Q: What is the target, and what binder is set against it?

A: The target is a Thoeris anti-defense Tad2 family protein from Bacillaceae, and the binder is a nanobody.

Target: MNIQEATKIALKEGKFIARTNFKDHAKIQPTNGIGGCILSMVDNSKEPRGGWQPSADDLIADDWTVIEGDYGKYTTAKIKGITIEL

Starting nanobody: QVQLQESGGGLVQAGGSLRLSCATSTHISNNYSVAWFRQAPGKEREFVAVLFVLIDDTDYANSVKNRFTISRDNAKNTVYLQMNSLKPEDTAVYYCAALKFGRNGYKPESYDNWGQGTQVTVSS

Co-folded model of the target and the binder:
């Protein structure tokens, strides 16, 4: 599906989006919050980071999918050194 | 924290209509979902309708689709549930709830902010 379709489903269900080539490693939660889109590892091995920005390739891609996930032990993320709540 | 208060419940005959209101203590931002759930005696709370504010989209339980309409009035900080063609099986306590974005908007366990409920009774 395209990024718009995946984003709408993820927003409704509280899920994550990923492209097929990285869905086993990374996940993105689209938000309207200060942190924007939150990037995190699928295995939650690292602190989540806000401010994920799509490339032009990401915007036009048709291999977007919705994946399940959580943030594990993390309750916050970082964006440019600022701590935000998840 | 958003506070919610339902009103508009009552007794109505089958085939009748009611409009429920959910007043919010503050303006509901684009980051929220507002939903209606209902609970009949001896049953779990079940999903009725949801408004996903960010994407301006709504969804309904199959049992109420095409009979119920969720809407909002931003000037009044109020969300409505218009219930038409009411049936005895619609008898329940109706709850409005608000969810700050990031969890499943269809599941009652996702919601942290609930009203007290309003009784709707549909007689045959």
């Amino acid at each position: 599906m395209n990024i718009q379709e995946a984003t709408k489903i993820a927003l409704k269900e509280g899920k994550f989006i990923a492209r097929t080539n990285f869905k086993d490693h990374a996940k993105i939660q689209p938000t309207n919050g200060i942190g924007g889109c939150i990037l995190s590892m699928v295995d939650n091995s690292k602190e989540p980071r806000g401010g994920w920005q799509p490339s032009a390739d990401d915007l036009i891609a048709d291999d977007w999918t919705v994946i399940e996930g959580d943030y594990g032990k993390y309750t916050t993320a970082k964006i440019k050194g600022i701590t935000i709540e998840l | 924290q958003v506070q919610l208060q339902e009103s508009g419940g009552g007794l109505v005959q089958a085939g009748g209509s009611l409009r429920l209101s959910c007043a919010t203590s503050t303006h509901i931002s684009n980051n929220y979902s507002v939903a209606w759930f209902r609970q009949a005696p001896g049953k779990e709370r079940e999903f009725v309708a949801v408004l996903f504010v960010l994407i301006d989209d709504t969804d309904y339980a199959n049992s109420v689709k095409n009979r119920f309409t969720i809407s909002r009035d931003n000037a009044k900080n109020t969300v409505y549930l218009q219930m038409n063609s009411l049936k005895p099986e619609d008898t329940a306590v109706y709850y409005c709830a608000a969810l700050k974005f990031g969890r499943n908007g269809y599941k009652p366990e996702s919601y942290d902010n609930w009203g007290q409920g309003t009784q709707v009774t549909v007689s045959s």

Q: Where does the nanobody sit?

A: On the target's helical Leu11, Lys12 and Glu13, and the strand and loop from Gln29 to Asn32. Numbering is sequential along each chain. All structures and outcomes here are computed predictions, untested by experiment. Each mutant is compared with the incumbent, the best design so far.

Q: The nanobody's Leu54, in CDR2, touches the target's Leu11 and Asn32, while the backbone of Gly102, in CDR3, hydrogen-bonds to the target's Gln29. Does L54K with G102I enhance predicted binding?

A: No, it reduces it. No reliable pose emerges, and either mutation could be responsible.

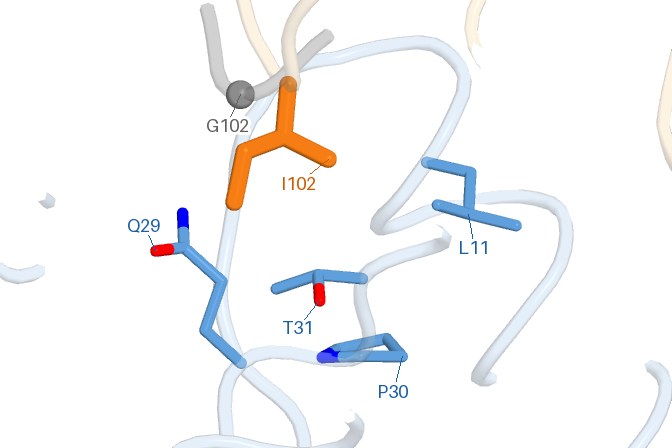
G102I near the target's Leu11, Gln29, Pro30 and Thr31, with old side chains gray, new ones orange and target residues blue. In every panel, a dashed line is a polar contact in that particular model; the text counts only contacts that most of the models share.

Q: Does L54K alone, replacing that same leucine, reduce predicted binding?

A: Yes, and the pose is again uncertain. A positive charge may be unwelcome so near the target's Lys12.

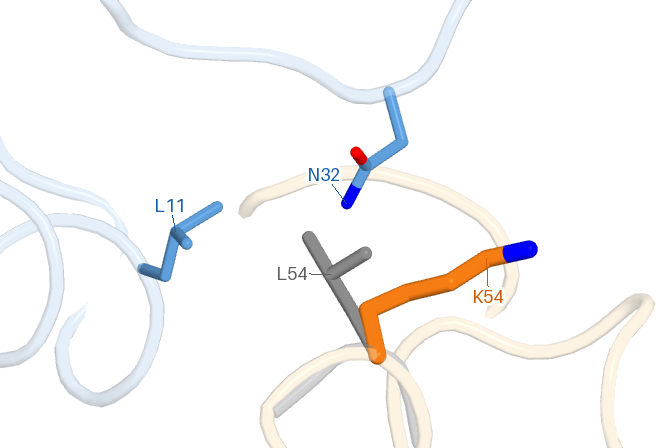
L54K beside the target's Leu11 and Asn32.

Q: Phe52, in CDR2, rests against the target's Lys12. True or false: F52D would boost predicted affinity.

A: False; it goes down, with no dependable pose. Aspartate could pair with lysine's charge, but probably cannot replace a ring lying along its hydrocarbon stem.

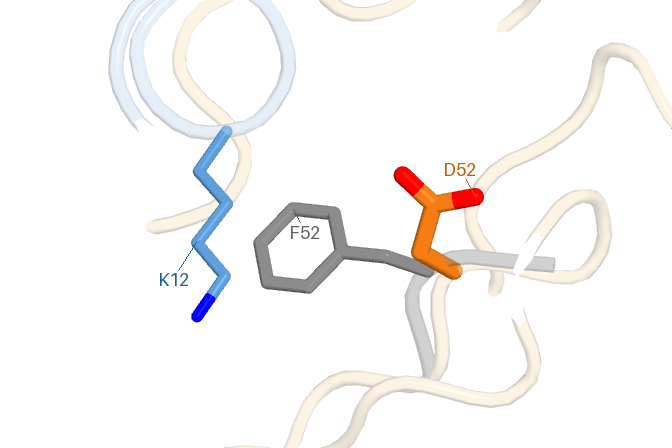
F52D overlaid on the earlier pose, with the target's Lys12.

Q: Asn31, in CDR1, touches the target's Asn32. Is N31L predicted to be enhancing, neutral or detrimental?

A: Neutral, so the starting design stays. Leu31 makes no lasting contact, and the nanobody's Phe101 loses touch with the target's Thr31. Neither contact seems essential.

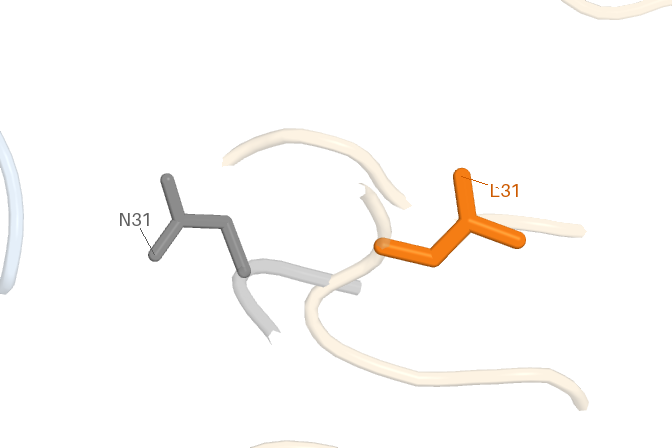
N31L, with the old binder overlaid on the new pose and no target residue close enough to draw.

Q: Phe52 and Asp57, both in CDR2, lie against the target's Lys12, and Asp57 forms a salt bridge with it. How does F52M with D57E affect recognition?

A: Predicted recognition suffers badly, and no convincing pose remains. Losing the ring is a plausible cause, but the mutations are not separated here.

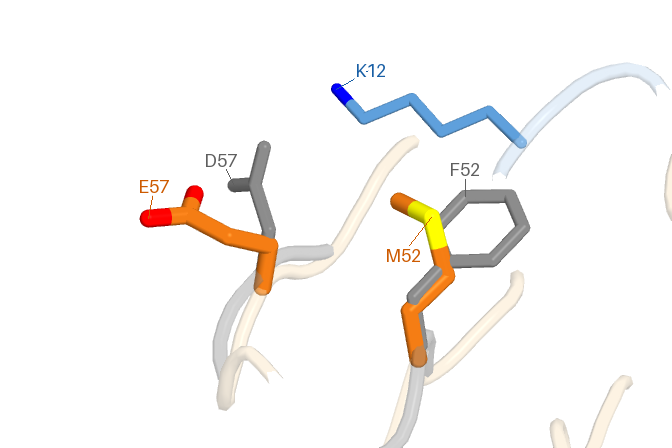
D57E and F52M overlaid on the earlier pose, with the target's Lys12.

Q: Ile55, in CDR2, also presses on the target's Lys12. Does I55Q enhance predicted binding?

A: No, it reduces it sharply, leaving the pose unsettled. A polar amide presumably covers the lysine's stem less well than branched hydrocarbon.

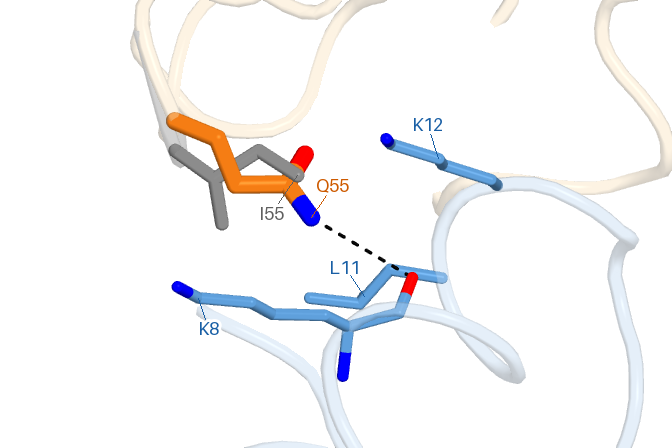
I55Q near the target's Lys8, Leu11 and Lys12.

Q: Asn30, in CDR1, only grazes the target's Asn32, while Phe52 and Ile55 contact its Lys12. Does combining N30S, F52E and I55D reduce predicted binding?

A: Yes, and no trustworthy pose appears. Trading two hydrophobic contacts for acids likely hurts, though no single mutation can be blamed.

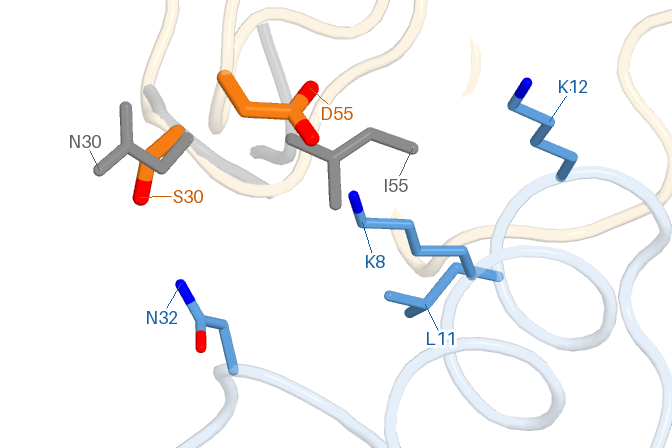
I55D and N30S overlaid on the earlier pose, with the target's Lys8, Leu11, Lys12 and Asn32.

Q: Asn31 touches the target's Asn32, and Asp57 pairs with its Lys12. True or false: N31L with D57E would boost predicted affinity.

A: True, it goes up, and this mutant becomes the incumbent. Glu57 forms salt bridges with both Lys8 and Lys12 of the target, probably thanks to its extra methylene. Leu31 has no steady partner, but the nanobody's Tyr32 now touches the target's Leu11 and hydrogen-bonds to the backbone of its Asn32. Since N31L alone is neutral, D57E is the likelier contributor.

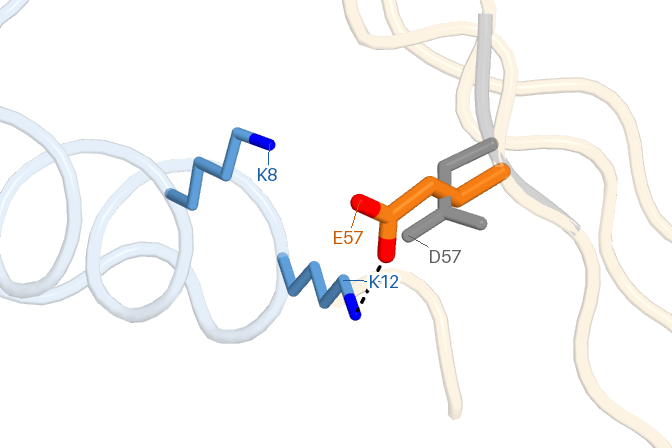
D57E with the target's Lys8 and Lys12.

Q: Besides that hydrogen bond, Tyr32 in CDR1 touches the target's Leu11 and Thr31. Phe52 contacts its Lys12, and Asn104, in CDR3, its Glu13. How would you classify Y32Q, F52W and N104H together?

A: Strongly detrimental, by prediction, with no reliable pose. Tryptophan may be too bulky at 52, but three simultaneous mutations obscure the cause.

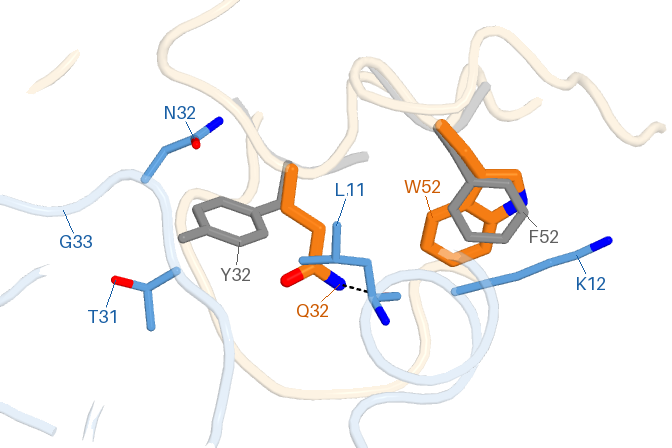
Y32Q and F52W near the target's Leu11, Lys12, Thr31, Asn32 and Gly33.

Q: Could you help me understand how F52E alone, replacing the ring against the target's Lys12, affects recognition?

A: Predicted recognition suffers greatly, and the pose becomes doubtful. As with aspartate, opposite charge seems a poor substitute for the ring's packing.

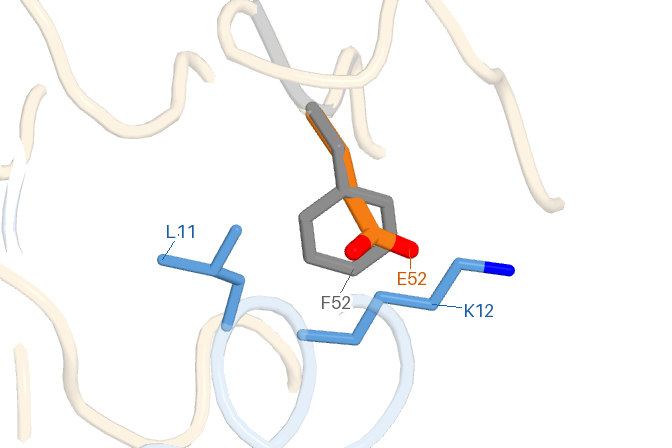
F52E overlaid on the earlier pose, with the target's Leu11 and Lys12.

Q: Glu57 bridges the target's two lysines, Phe101 in CDR3 now has no stable contact, and the Gly102 backbone bonds to the target's Gln29. Do E57D, F101R and G102I together enhance predicted binding?

A: Yes, and all three carry forward. Arg101 forms a salt bridge with the target's Glu85, and Ile102 nestles against its Leu11 and Thr31. Asp57 pairs with Lys12 only, and Tyr32 loses Leu11. The CDR3 gains plausibly outweigh those losses, though their separate shares are unknown.

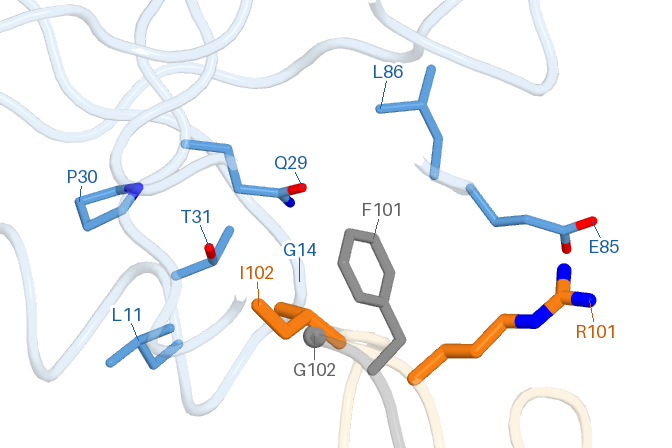
G102I and F101R among the target's Leu11, Gly14, Gln29, Pro30, Thr31, Glu85 and Leu86.

Q: With Asp57 again touching and pairing with the target's Lys12, does D57E reduce predicted binding?

A: No, it increases it, giving a new incumbent. Glu57 regains the salt bridge to the target's Lys8 while keeping Lys12. This mutant isolates the mutation, supporting the idea that the longer acid can serve both lysines.

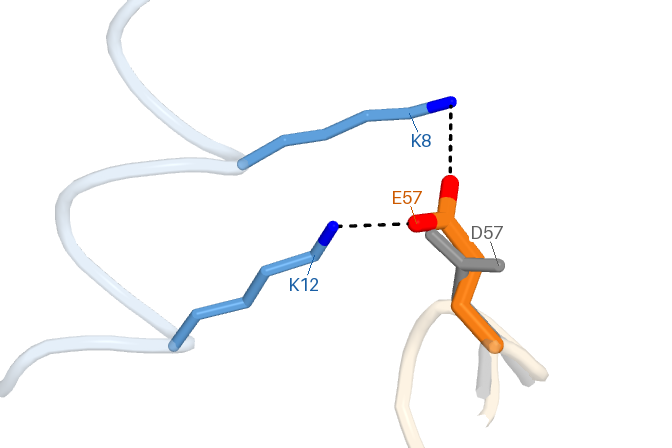
D57E beside the target's Lys8 and Lys12.

Q: Tyr32 bonds to the backbone of the target's Asn32, and Glu57 holds both lysines. True or false: Y32E with E57Y would boost predicted affinity.

A: False; it falls steeply, and no credible pose is found. Tyrosine cannot form those salt bridges, a likely cost, although Y32E may also contribute.

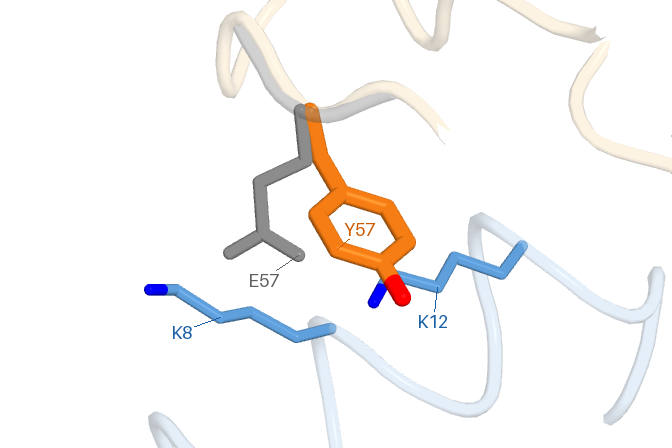
E57Y overlaid on the earlier pose, with the target's Lys8 and Lys12.

Q: Leu54 sits against the target's Leu11 and Asn32. Is L54Q predicted to be enhancing, neutral or detrimental?

A: Enhancing, and it is kept. Gln54 hydrogen-bonds to the target's Asn32, while Tyr32 loses its backbone bond there. Glu57 also settles against the target's Lys8, and CDR3's Tyr106 against its Lys12. A neutral amide apparently suits this polar loop without bringing lysine's charge.

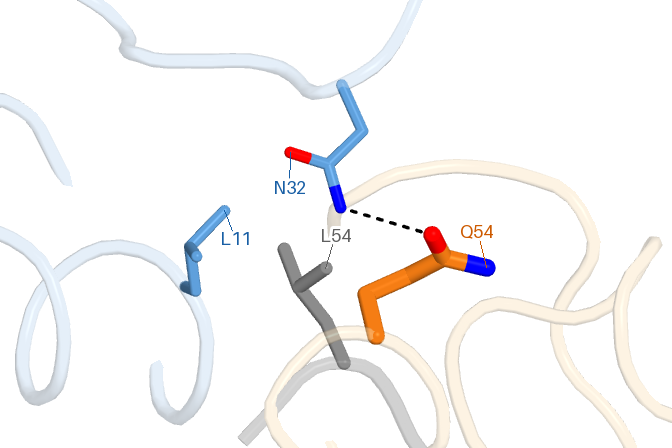
L54Q beside the target's Leu11 and Asn32.

Q: Tyr32 now lacks a steady contact, while Arg101 pairs with the target's Glu85 and bonds to the backbone of its Leu86. What does Y32V with R101F do to recognition?

A: Predicted recognition improves, and both join the incumbent. Phe101 lies against Glu85 and Leu86, Val32 makes no lasting contact, and Gln54 loses its earlier hydrogen bond to Asn32. Ring packing may serve better than the salt bridge, but an indirect benefit from valine is also possible.

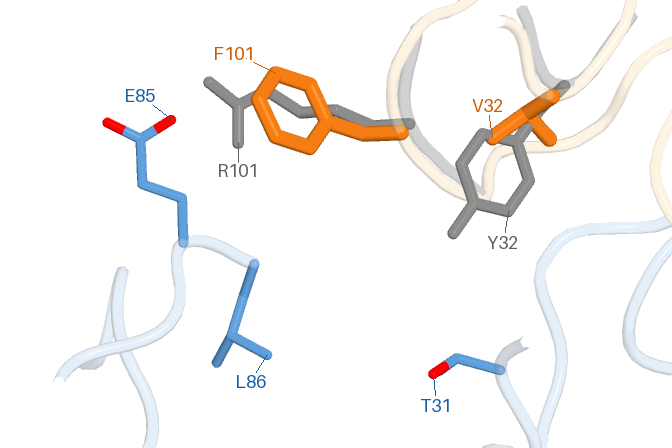
R101F and Y32V with the target's Thr31, Glu85 and Leu86.

Q: Phe52 still leans on the target's Lys12. Does F52N enhance predicted binding?

A: No, it reduces it greatly, with no secure pose. A neutral polar residue fares poorly as the acids do, suggesting that the missing ring is what matters.

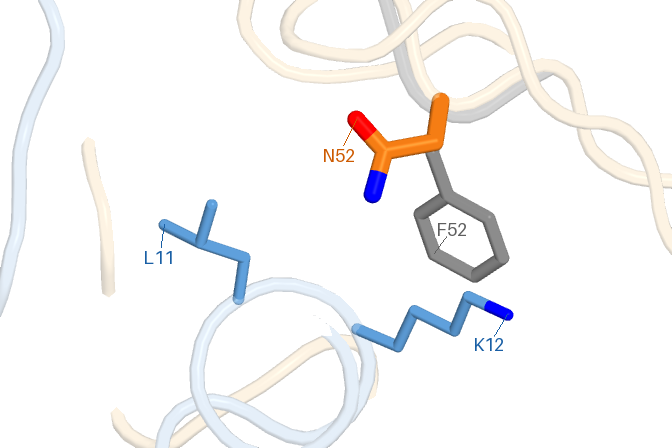
F52N overlaid on the earlier pose, with the target's Leu11 and Lys12.

Q: In CDR3, Asn104 touches the target's Glu13, and Gly105 shares a backbone-to-backbone hydrogen bond with its Lys12. Does N104R with G105R reduce predicted binding?

A: Yes, severely, and the pose is unresolved. Two large cations may crowd the helix or repel its lysines, and losing glycine could distort the loop.

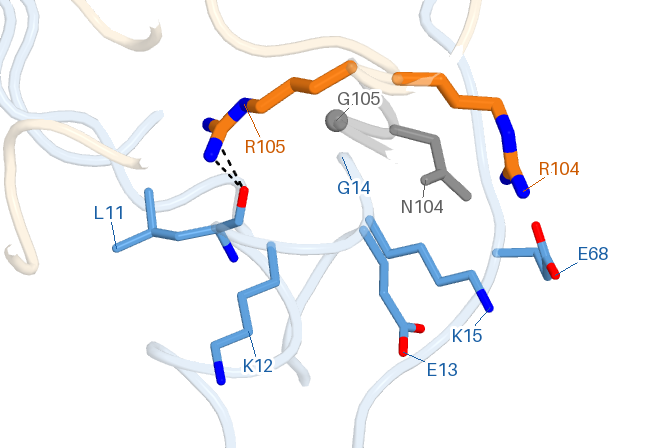
N104R and G105R near the target's Leu11, Lys12, Glu13, Gly14, Lys15 and Glu68.

Q: Which design comes out best?

A: The one carrying N31L, Y32V, L54Q, D57E and G102I, with Phe101 restored. It is predicted to bind far better than the start, with a confidently modelled interface.

Final nanobody: QVQLQESGGGLVQAGGSLRLSCATSTHISNLVSVAWFRQAPGKEREFVAVLFVQIDETDYANSVKNRFTISRDNAKNTVYLQMNSLKPEDTAVYYCAALKFIRNGYKPESYDNWGQGTQVTVSS

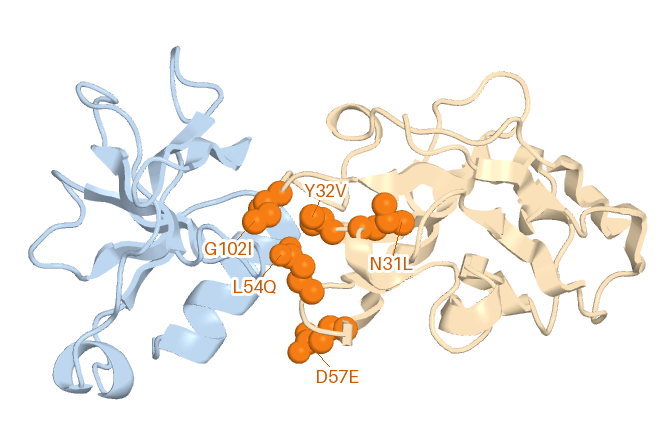
The final complex, with the target pale blue, the binder pale orange and side chains that differ from the start as orange spheres.

Q: What does this target want from a binder?

A: The predictions favor surrounding the target's Lys12 with the nanobody's Phe52, Ile55 and Tyr106, plus a glutamate at 57 long enough to reach Lys8 too. They favor a neutral amide at 54, which in the final model hydrogen-bonds with the target's Asn32 through backbone atoms.

In CDR3 they favor hydrophobic side chains, though only on evidence from combined mutations: Phe101 against the target's Glu85 and Leu86, and Ile102 against its Leu11, Gln29 and Thr31. The backbones of Arg103 and Gly105 bond to the target's Gly14 and Lys12, while Asn104 touches its Glu13. Nanobody positions 31 and 32 end up without steady contacts.

The predictions argue against replacing Phe52, making 55 polar, putting lysine at 54 or placing arginines at both 104 and 105.